# Fitting a helical minibinder to an IS5 family transposase

This site on an IS5 family transposase poses a problem of mixed chemistry. Its strands and loops set leucines, valines and a phenylalanine among charged side chains and polar backbone groups. A binder has to cover the oily patches while leaving the polar groups with either a partner or access to water.

Target sequence: TRGEIAHLVIDSTGLKVFGEGEWKVRKHGKERRRIWRKLHLAVDSNTHEVVCADLSLNNVTDSEAFPGLIRQTHRKIRAAAADGAYDTRLCHDELSRKKISALIPPRKGAGYWPGEYADRNRAVANQRLSGSNARWK

The binder is a 73-residue protein with three helices.

Starting sequence: DKFLEIFRKSARLEAQDVLASGEPVSLDEFIRDLARQYARIKKKLPGVLESEDELESFFQVIAREIYREVLGL

Structure prediction before any mutation:
Amino acid sequence: TRGEIAHLVIDSTGLKVFGEGEWKVRKHGKERRRIWRKLHLAVDSNTHEVVCADLSLNNVTDSEAFPGLIRQTHRKIRAAAADGAYDTRLCHDELSRKKISALIPPRKGAGYWPGEYADRNRAVANQRLSGSNARWK
Amino acid sequence: DKFLEIFRKSARLEAQDVLASGEPVSLDEFIRDLARQYARIKKKLPGVLESEDELESFFQVIAREIYREVLGL
């Protein structure tokens, strides 16, 4: 089905098997750690459908992967929730362009951004008054 | 639902990593590693991939075929 998504949750998880270093590269006699990858997921929190999914090497940040991840779907999304790793201009710009409400807590110590970030800056101001991220929802 | 699609791709990449590593990783070890990865994802996202048939097909058929195809075994 291709209905509207009321609440999309975006997160990532490392793909590392138990026991770091369990898989080693022995070419030319050298031992190497396993190549770490990240699984990036966008999930409809009401249906549990995985709407978007992507893989990256571990050195790709959550916010760097976000625009390509969200662009996998053309479904209307009302709101998107993610942790503070996604509190970047890049992620907020992408959500604003798609008219998706951003439910992303500002990171601790976040400053205001000049420009059209009124909602995000209001969250920063609220965070400073409360001393926590408790108000992002 | 894109979970099986991406998890299948992840399994192929892991098999390629095993091949490149030269480590003697058995089929059983490969499957157990994927099961552990799935369990971690499921714990974080409990509703993902609830079909017993799709899960059984993945671990009993698809993942084993990936291993044999990539490692030539």

The structures here are computed rather than measured, and so is every change in binding, which reflects how a structure prediction model rates that variant's interface. Each candidate is made from the current lead, initially the starting design, and compared with it. All edits are to the binder.

## Helices 1 and 2 at the target surface

What happens when S10L replaces a small polar residue in helix 1 with leucine?

Prediction: The edit is expected to weaken binding and is not kept. Binder Ser10 rests against target Leu55, and the leucine reaches target Leu15 as well. Binder Gln37 gains a hydrogen bond to the backbone of target Lys16, but binder Asp1 and Lys2 lose theirs to the backbone of target Val50, and binder Lys9 leaves target Leu55. Making room for leucine may cost more than its added contact returns.

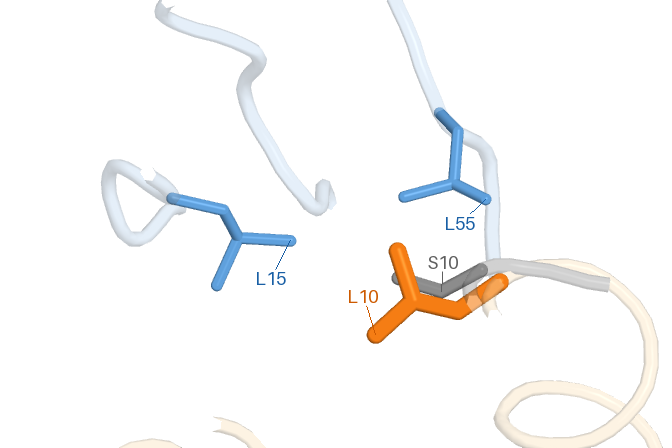
S10L is shown with target Leu15 and Leu55, with the old side chain in gray, the new one in orange and target residues in blue. Each close-up shows one of several predicted models, with close polar atoms joined by dashes; the text goes by what most predictions agree on, which may be fewer bonds.

What follows from pairing L13V in helix 1 with K44E in helix 2?

Prediction: Modelled binding weakens sharply, so the starting design remains the current lead. Binder Leu13 lies against target Arg37, while binder Lys44 forms a salt bridge with target Asp11, hydrogen-bonds to the backbone of target Ser12 and touches target Thr13. The edited binder cannot be placed reliably. Glutamate could repel Asp11, but the shorter side chain at position 13 may also contribute.

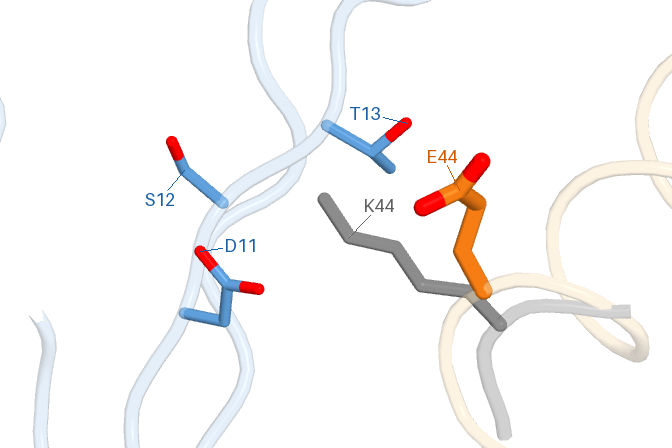
K44E appears with target Asp11, Ser12 and Thr13, with the variant laid onto the earlier design's pose.

How does the charge reversal R40E in helix 2 fare?

Prediction: It is predicted to strengthen binding, and this candidate becomes the current lead. Binder Arg40 only grazes target Lys16, and the glutamate has no consistent partner. In the loop that follows, binder Leu45 gains contact with target Asp11, and binder Leu49 with target His48. Removing a positive charge near a lysine plausibly eases repulsion, even without a new salt bridge.

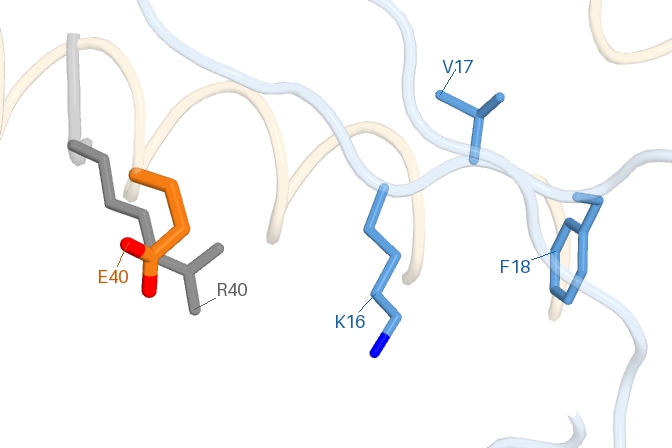
R40E is shown near target Lys16, Val17 and Phe18.

## Along helix 1

What do K2G and V18N, at opposite ends of helix 1, do together?

Prediction: The pair greatly weakens computed binding and is dropped. In the current lead, binder Lys2 touches target Val50 and binder Val18 meets target Phe18. With both edits, the binder's position becomes uncertain. Glycine can loosen a helix, and asparagine is a polar substitute for valine beside an aromatic ring, so either could be responsible.

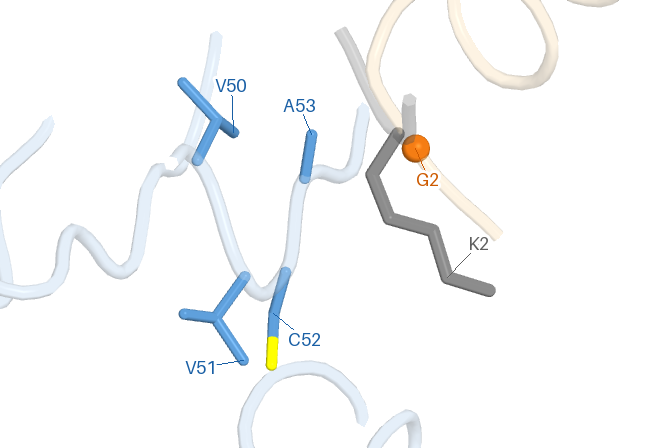
K2G is shown beside target Val50, Val51, Cys52 and Ala53.

What is the effect of D17N, which neutralizes an acid in helix 1?

Prediction: Binding is expected to be far weaker, and the aspartate stays. Binder Asp17 touches target Gly19 and forms a salt bridge with target Arg37, whereas the asparagine variant has no dependable placement. The two side chains are similar in size, which suggests that the negative charge is what matters.

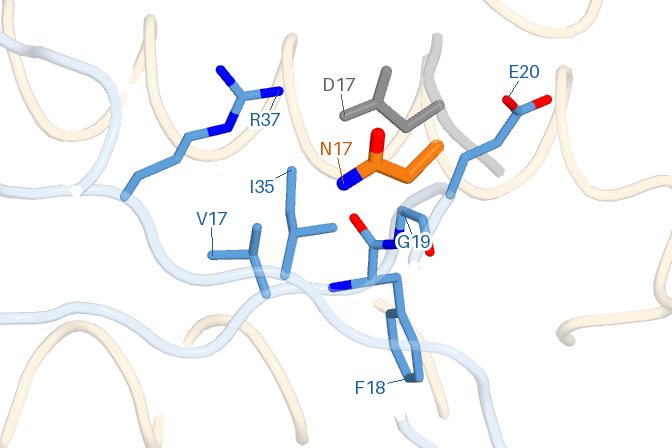
D17N appears with target residues including Gly19, Ile35 and Arg37, with the variant laid onto the earlier design's pose.

How does helix 1 respond to E14T?

Prediction: The edit is predicted to weaken binding substantially and is set aside. Binder Glu14 lies against target Val17 and Phe18 and hydrogen-bonds to the latter's backbone. Threonine merely brushes these two and target Arg37. The binder shifts, gaining some contacts but separating its Phe3 from target Val50 and its Ser10 from target Leu55. Threonine probably lacks the reach or charge to stand in for glutamate.

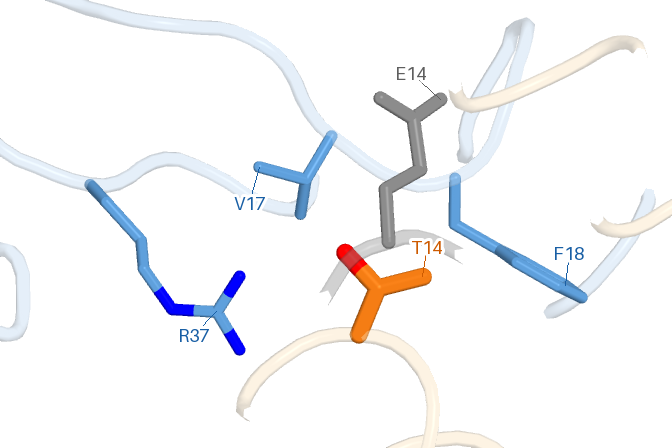
E14T is shown with target Val17, Phe18 and Arg37.

## The target's strands and their borders

What comes of D33S in helix 2?

Prediction: Computed binding weakens, so the current lead is unchanged. Binder Asp33 contacts target Phe18 and forms a salt bridge with target Arg34. Serine keeps only a faint touch on the ring, the binder moves, and its Arg36 loses a hydrogen bond to the backbone of target Lys16. The charge pair likely helps to position this helix.

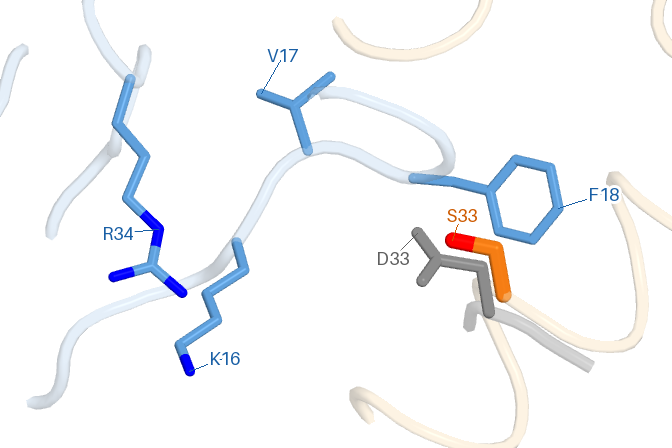
D33S is shown with target Lys16, Val17, Phe18 and Arg34.

What does I6A do near the start of helix 1?

Prediction: It is expected to weaken binding greatly and is not carried forward. Binder Ile6 nestles among target Leu39, Ala53, Asp54 and Leu55, of which alanine reaches only Ala53. Binder Phe3 picks up contact with target Leu39, but apparently cannot replace the nonpolar bulk that isoleucine buries.

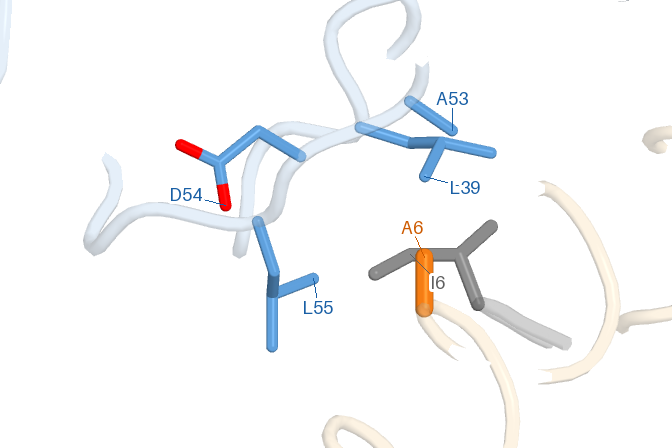
I6A is shown among target Leu39, Ala53, Asp54 and Leu55.

What if I41V in helix 2 is combined with E50D in the loop after it?

Prediction: Modelled binding is much weaker, and neither edit is kept. Binder Ile41 sits against target Leu15 and Leu39, while binder Glu50 skims target Val50. Neither replacement holds a lasting contact, and the binder repositions, losing the hydrogen bond between its Gly47 backbone and target His48. Lost packing at position 41 is a reasonable suspect, though the two edits are not separated.

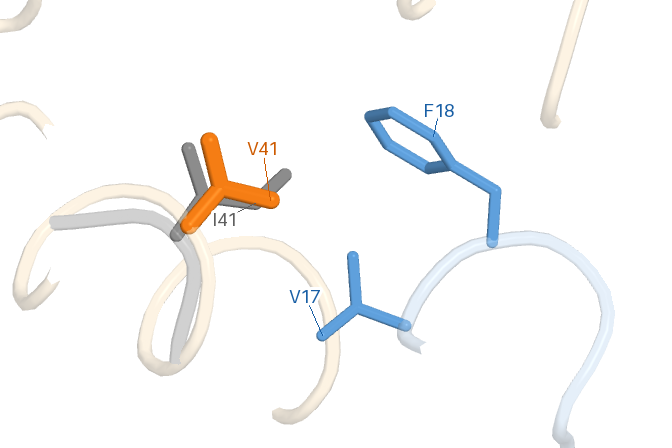
I41V appears with target Val17 and Phe18, with the old binder laid onto the new pose.

How do F3R and I6V behave together in helix 1?

Prediction: They are predicted to weaken binding severely, and both are discarded. Arginine at binder position 3 touches target Val50, as phenylalanine does. Valine at position 6 retains target Leu39, Ala53 and Asp54 but misses Leu55. In the altered pose, binder Lys9 gains a salt bridge with target Asp54, while binder Glu14 leaves target Val17 and binder Val18 leaves target Phe18. New polar contacts seem not to repay the lost packing.

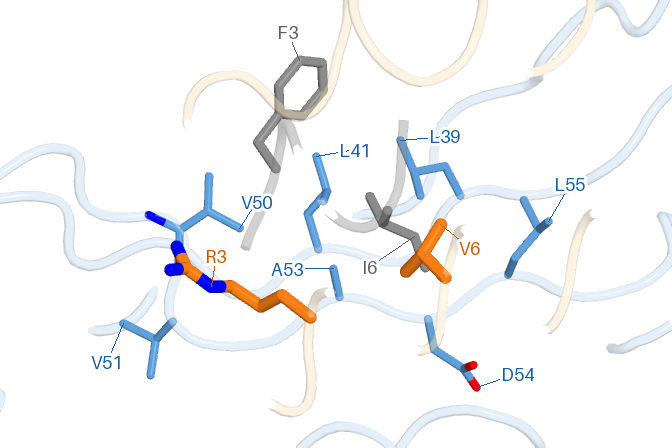
F3R and I6V are shown with target residues including Leu39, Val50, Ala53 and Leu55.

## The loop after helix 1, and helix 3

What results from E23Q in the loop between helices 1 and 2?

Prediction: The edit is expected to strengthen binding, and it joins R40E in the current lead. Binder Glu23 has no regular partner, whereas glutamine settles against target Trp23. Binder Asp33 also gains a hydrogen bond to the backbone of target Phe18. A neutral amide sheds water more easily than a carboxylate, which may let it lie against the tryptophan.

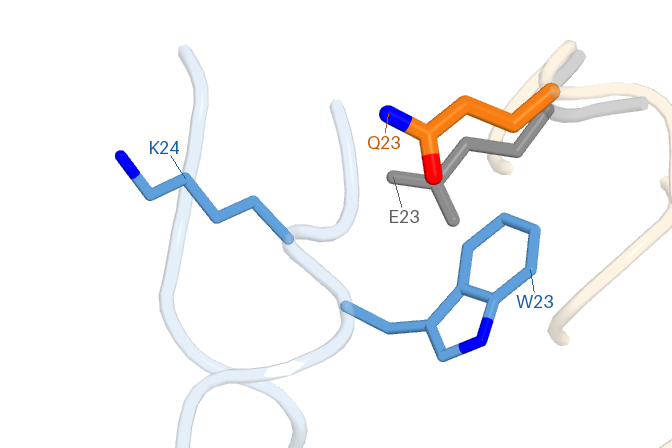
E23Q appears with target Trp23 and Lys24, with the old binder laid onto the new pose.

What happens with P24D in the same loop and V61P in helix 3?

Prediction: Computed binding strengthens, and both edits enter the current lead. Neither position holds a contact with the target before or after, but the pose changes. Binder Phe30 now meets target Phe18, and binder Gln37 touches target Leu15 and hydrogen-bonds to the backbone of target Lys16. Helix 1 gives up some contacts, including that of binder Leu13 with target Arg37. Proline restricts the backbone, so removing one and adding another may reseat the helices, though neither edit can be credited alone.

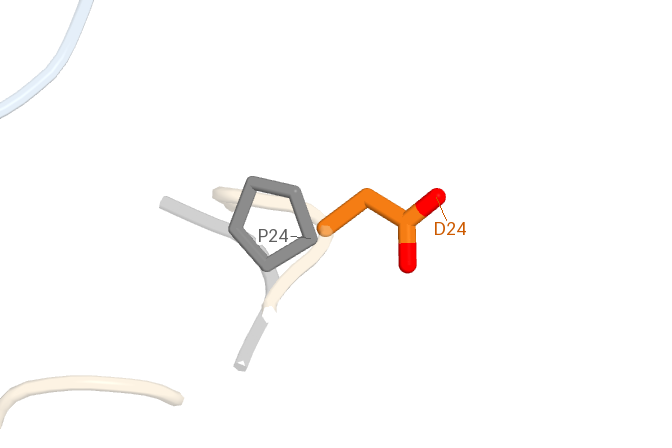
P24D is shown with the old binder laid onto the new pose and no target residue close enough to draw.

## Side chains across the helical bundle

What does I6V in helix 1 do by itself?

Prediction: Binding is predicted to weaken greatly, so isoleucine remains. Valine keeps target Ala53, Asp54 and Leu55 but loses target Leu39. Binder Phe3 trades target Leu41 for Leu39, and binder Phe30 leaves target Phe18. Taken with I6A, this suggests that the spot needs isoleucine's full bulk, with even one carbon making a difference.

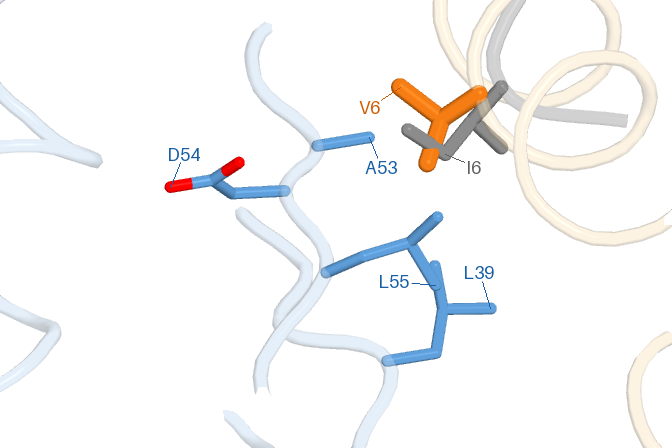
I6V is shown among target Leu39, Ala53, Asp54 and Leu55.

How does a candidate with Y38F in helix 2 and Q60F in helix 3 compare?

Prediction: Its modelled binding is weaker, and it is passed over. Binder Tyr38 lies against target Leu15 and Leu39, contacts that phenylalanine does not sustain in this candidate. Position 60 has no stable target contact in either form. Binder Phe3 and Phe30 also lose target Leu41 and Phe18, respectively. This comparison alone cannot divide the effect between the edits.

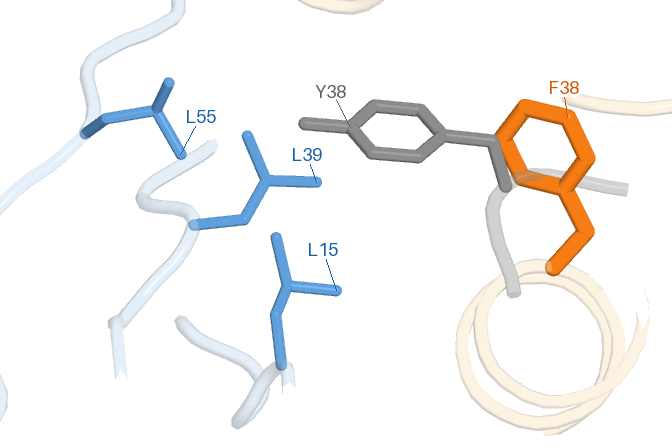
Y38F is shown with target Leu15, Leu39 and Leu55.

What follows when E14T in helix 1 accompanies V70I in helix 3?

Prediction: The combination is expected to weaken binding sharply and is not adopted. Binder Glu14 touches target Val17, and threonine touches both that residue and target Phe18. Neither side chain at position 70 engages the target. The binder shifts, parting its Gln37 from target Lys16 and its Tyr38 from target Leu15. The earlier result for E14T alone makes it the likelier cause, despite its added local contact.

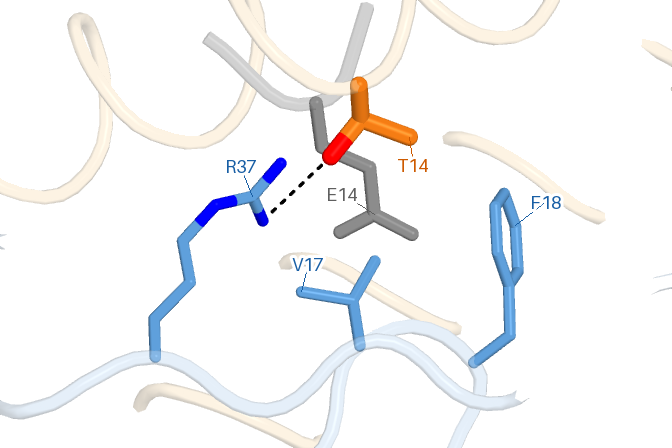
E14T is shown beside target Val17, Phe18 and Arg37.

What does Y38F in helix 2 do alone?

Prediction: Computed binding is essentially unchanged, and the current lead keeps tyrosine. Phenylalanine covers target Leu15 and Leu39 just as binder Tyr38 does, so the hydroxyl appears dispensable. The earlier paired result therefore points to Q60F or to the combination.

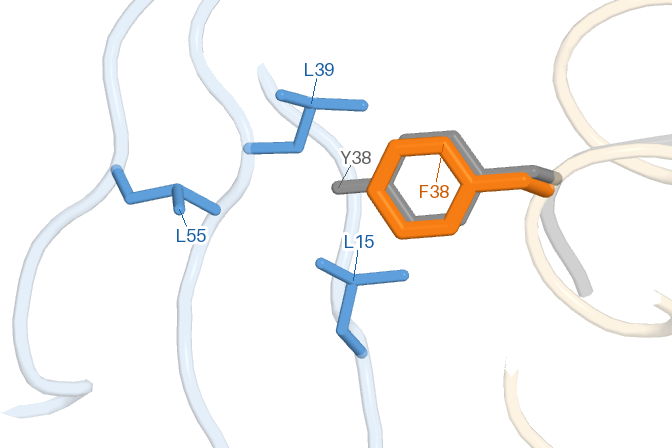
Y38F appears alongside target Leu15, Leu39 and Leu55.

## The binder's connecting loops

How does Q23S fare in the loop after helix 1?

Prediction: Binding is expected to stay about level, and glutamine is retained. In the current lead's pose, binder Gln23 only brushes target Arg32, and serine makes similarly light contact with target Trp23. Being uncharged may matter more here than side-chain length.

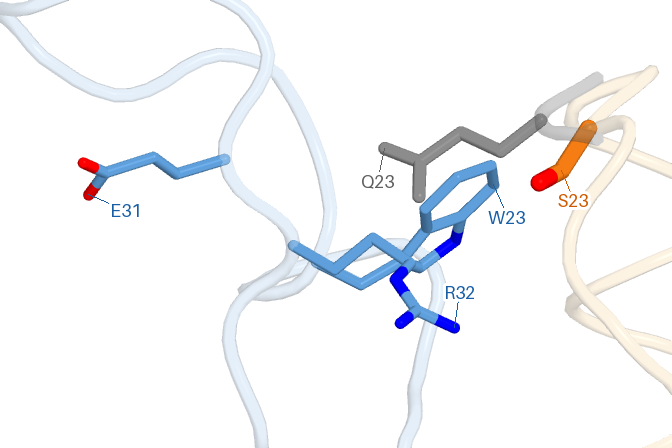
Q23S is shown with target Trp23, Glu31 and Arg32.

What is the effect of G47N in the loop after helix 2?

Prediction: Modelled binding is much the same, and the edit is not taken up. Binder Gly47 scarcely reaches target His48, while asparagine rests against it. Binder Gln23 gains hydrogen bonds to the backbone of target Gly19 and Arg33, and binder Val25 meets target Phe18. The contacts do not explain why these gains bring no benefit.

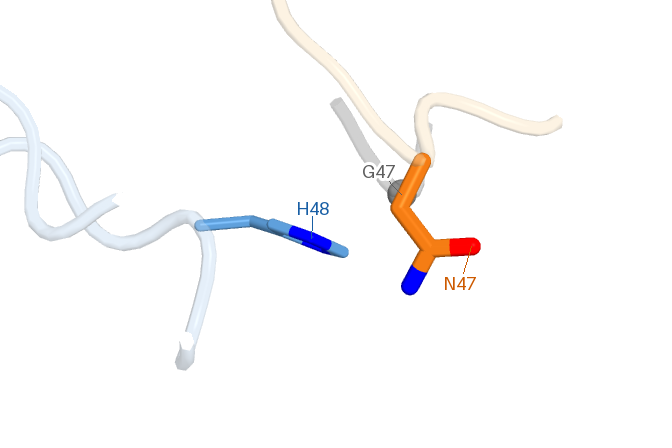
G47N is shown next to target His48.

## The whole interface

The best design overall carries E23Q, P24D, R40E and V61P. It is predicted to bind far more strongly than the starting design, and its interface is modelled with confidence.

Final sequence: DKFLEIFRKSARLEAQDVLASGQDVSLDEFIRDLARQYAEIKKKLPGVLESEDELESFFQPIAREIYREVLGL

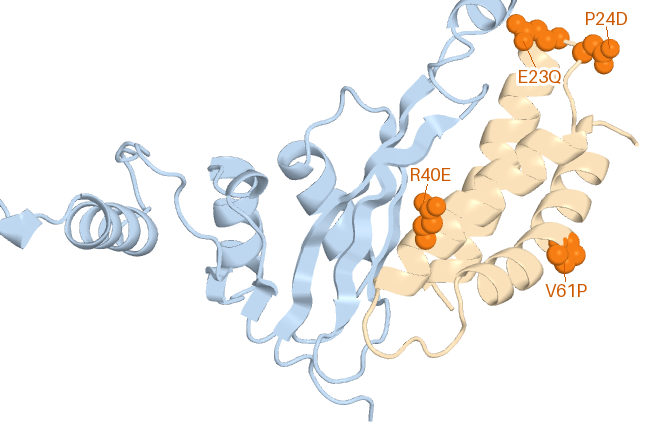
The final complex is shown with the target in pale blue, the binder in pale orange and side chains that differ from the start as orange spheres.

The predictions favor full-sized nonpolar side chains over the target's strands. Binder Ile6 spans target Leu39, Ala53, Asp54 and Leu55, while binder Ile41 and an aromatic ring at position 38, tyrosine or phenylalanine, cover target Leu15 and Leu39. In the final model, binder Phe3 and Phe30 extend this cover to target Leu41 and Phe18.

Around that core, they favor an acid at binder position 17 facing target Arg37, glutamate at 14 beside target Val17, and aspartate over serine at 33. The final model also pairs binder Lys9 with target Asp54 and binder Gln37 with the backbone of target Lys16. At the binder's edges, glutamate is preferred to arginine at 40, and a neutral polar residue suits 23.

The predictions argue against shrinking binder Ile6, neutralizing Asp17, or placing threonine at 14 or leucine at 10. Shortening binder Ile41 and reversing the charge of Lys44 also look risky, although that evidence comes only from paired edits.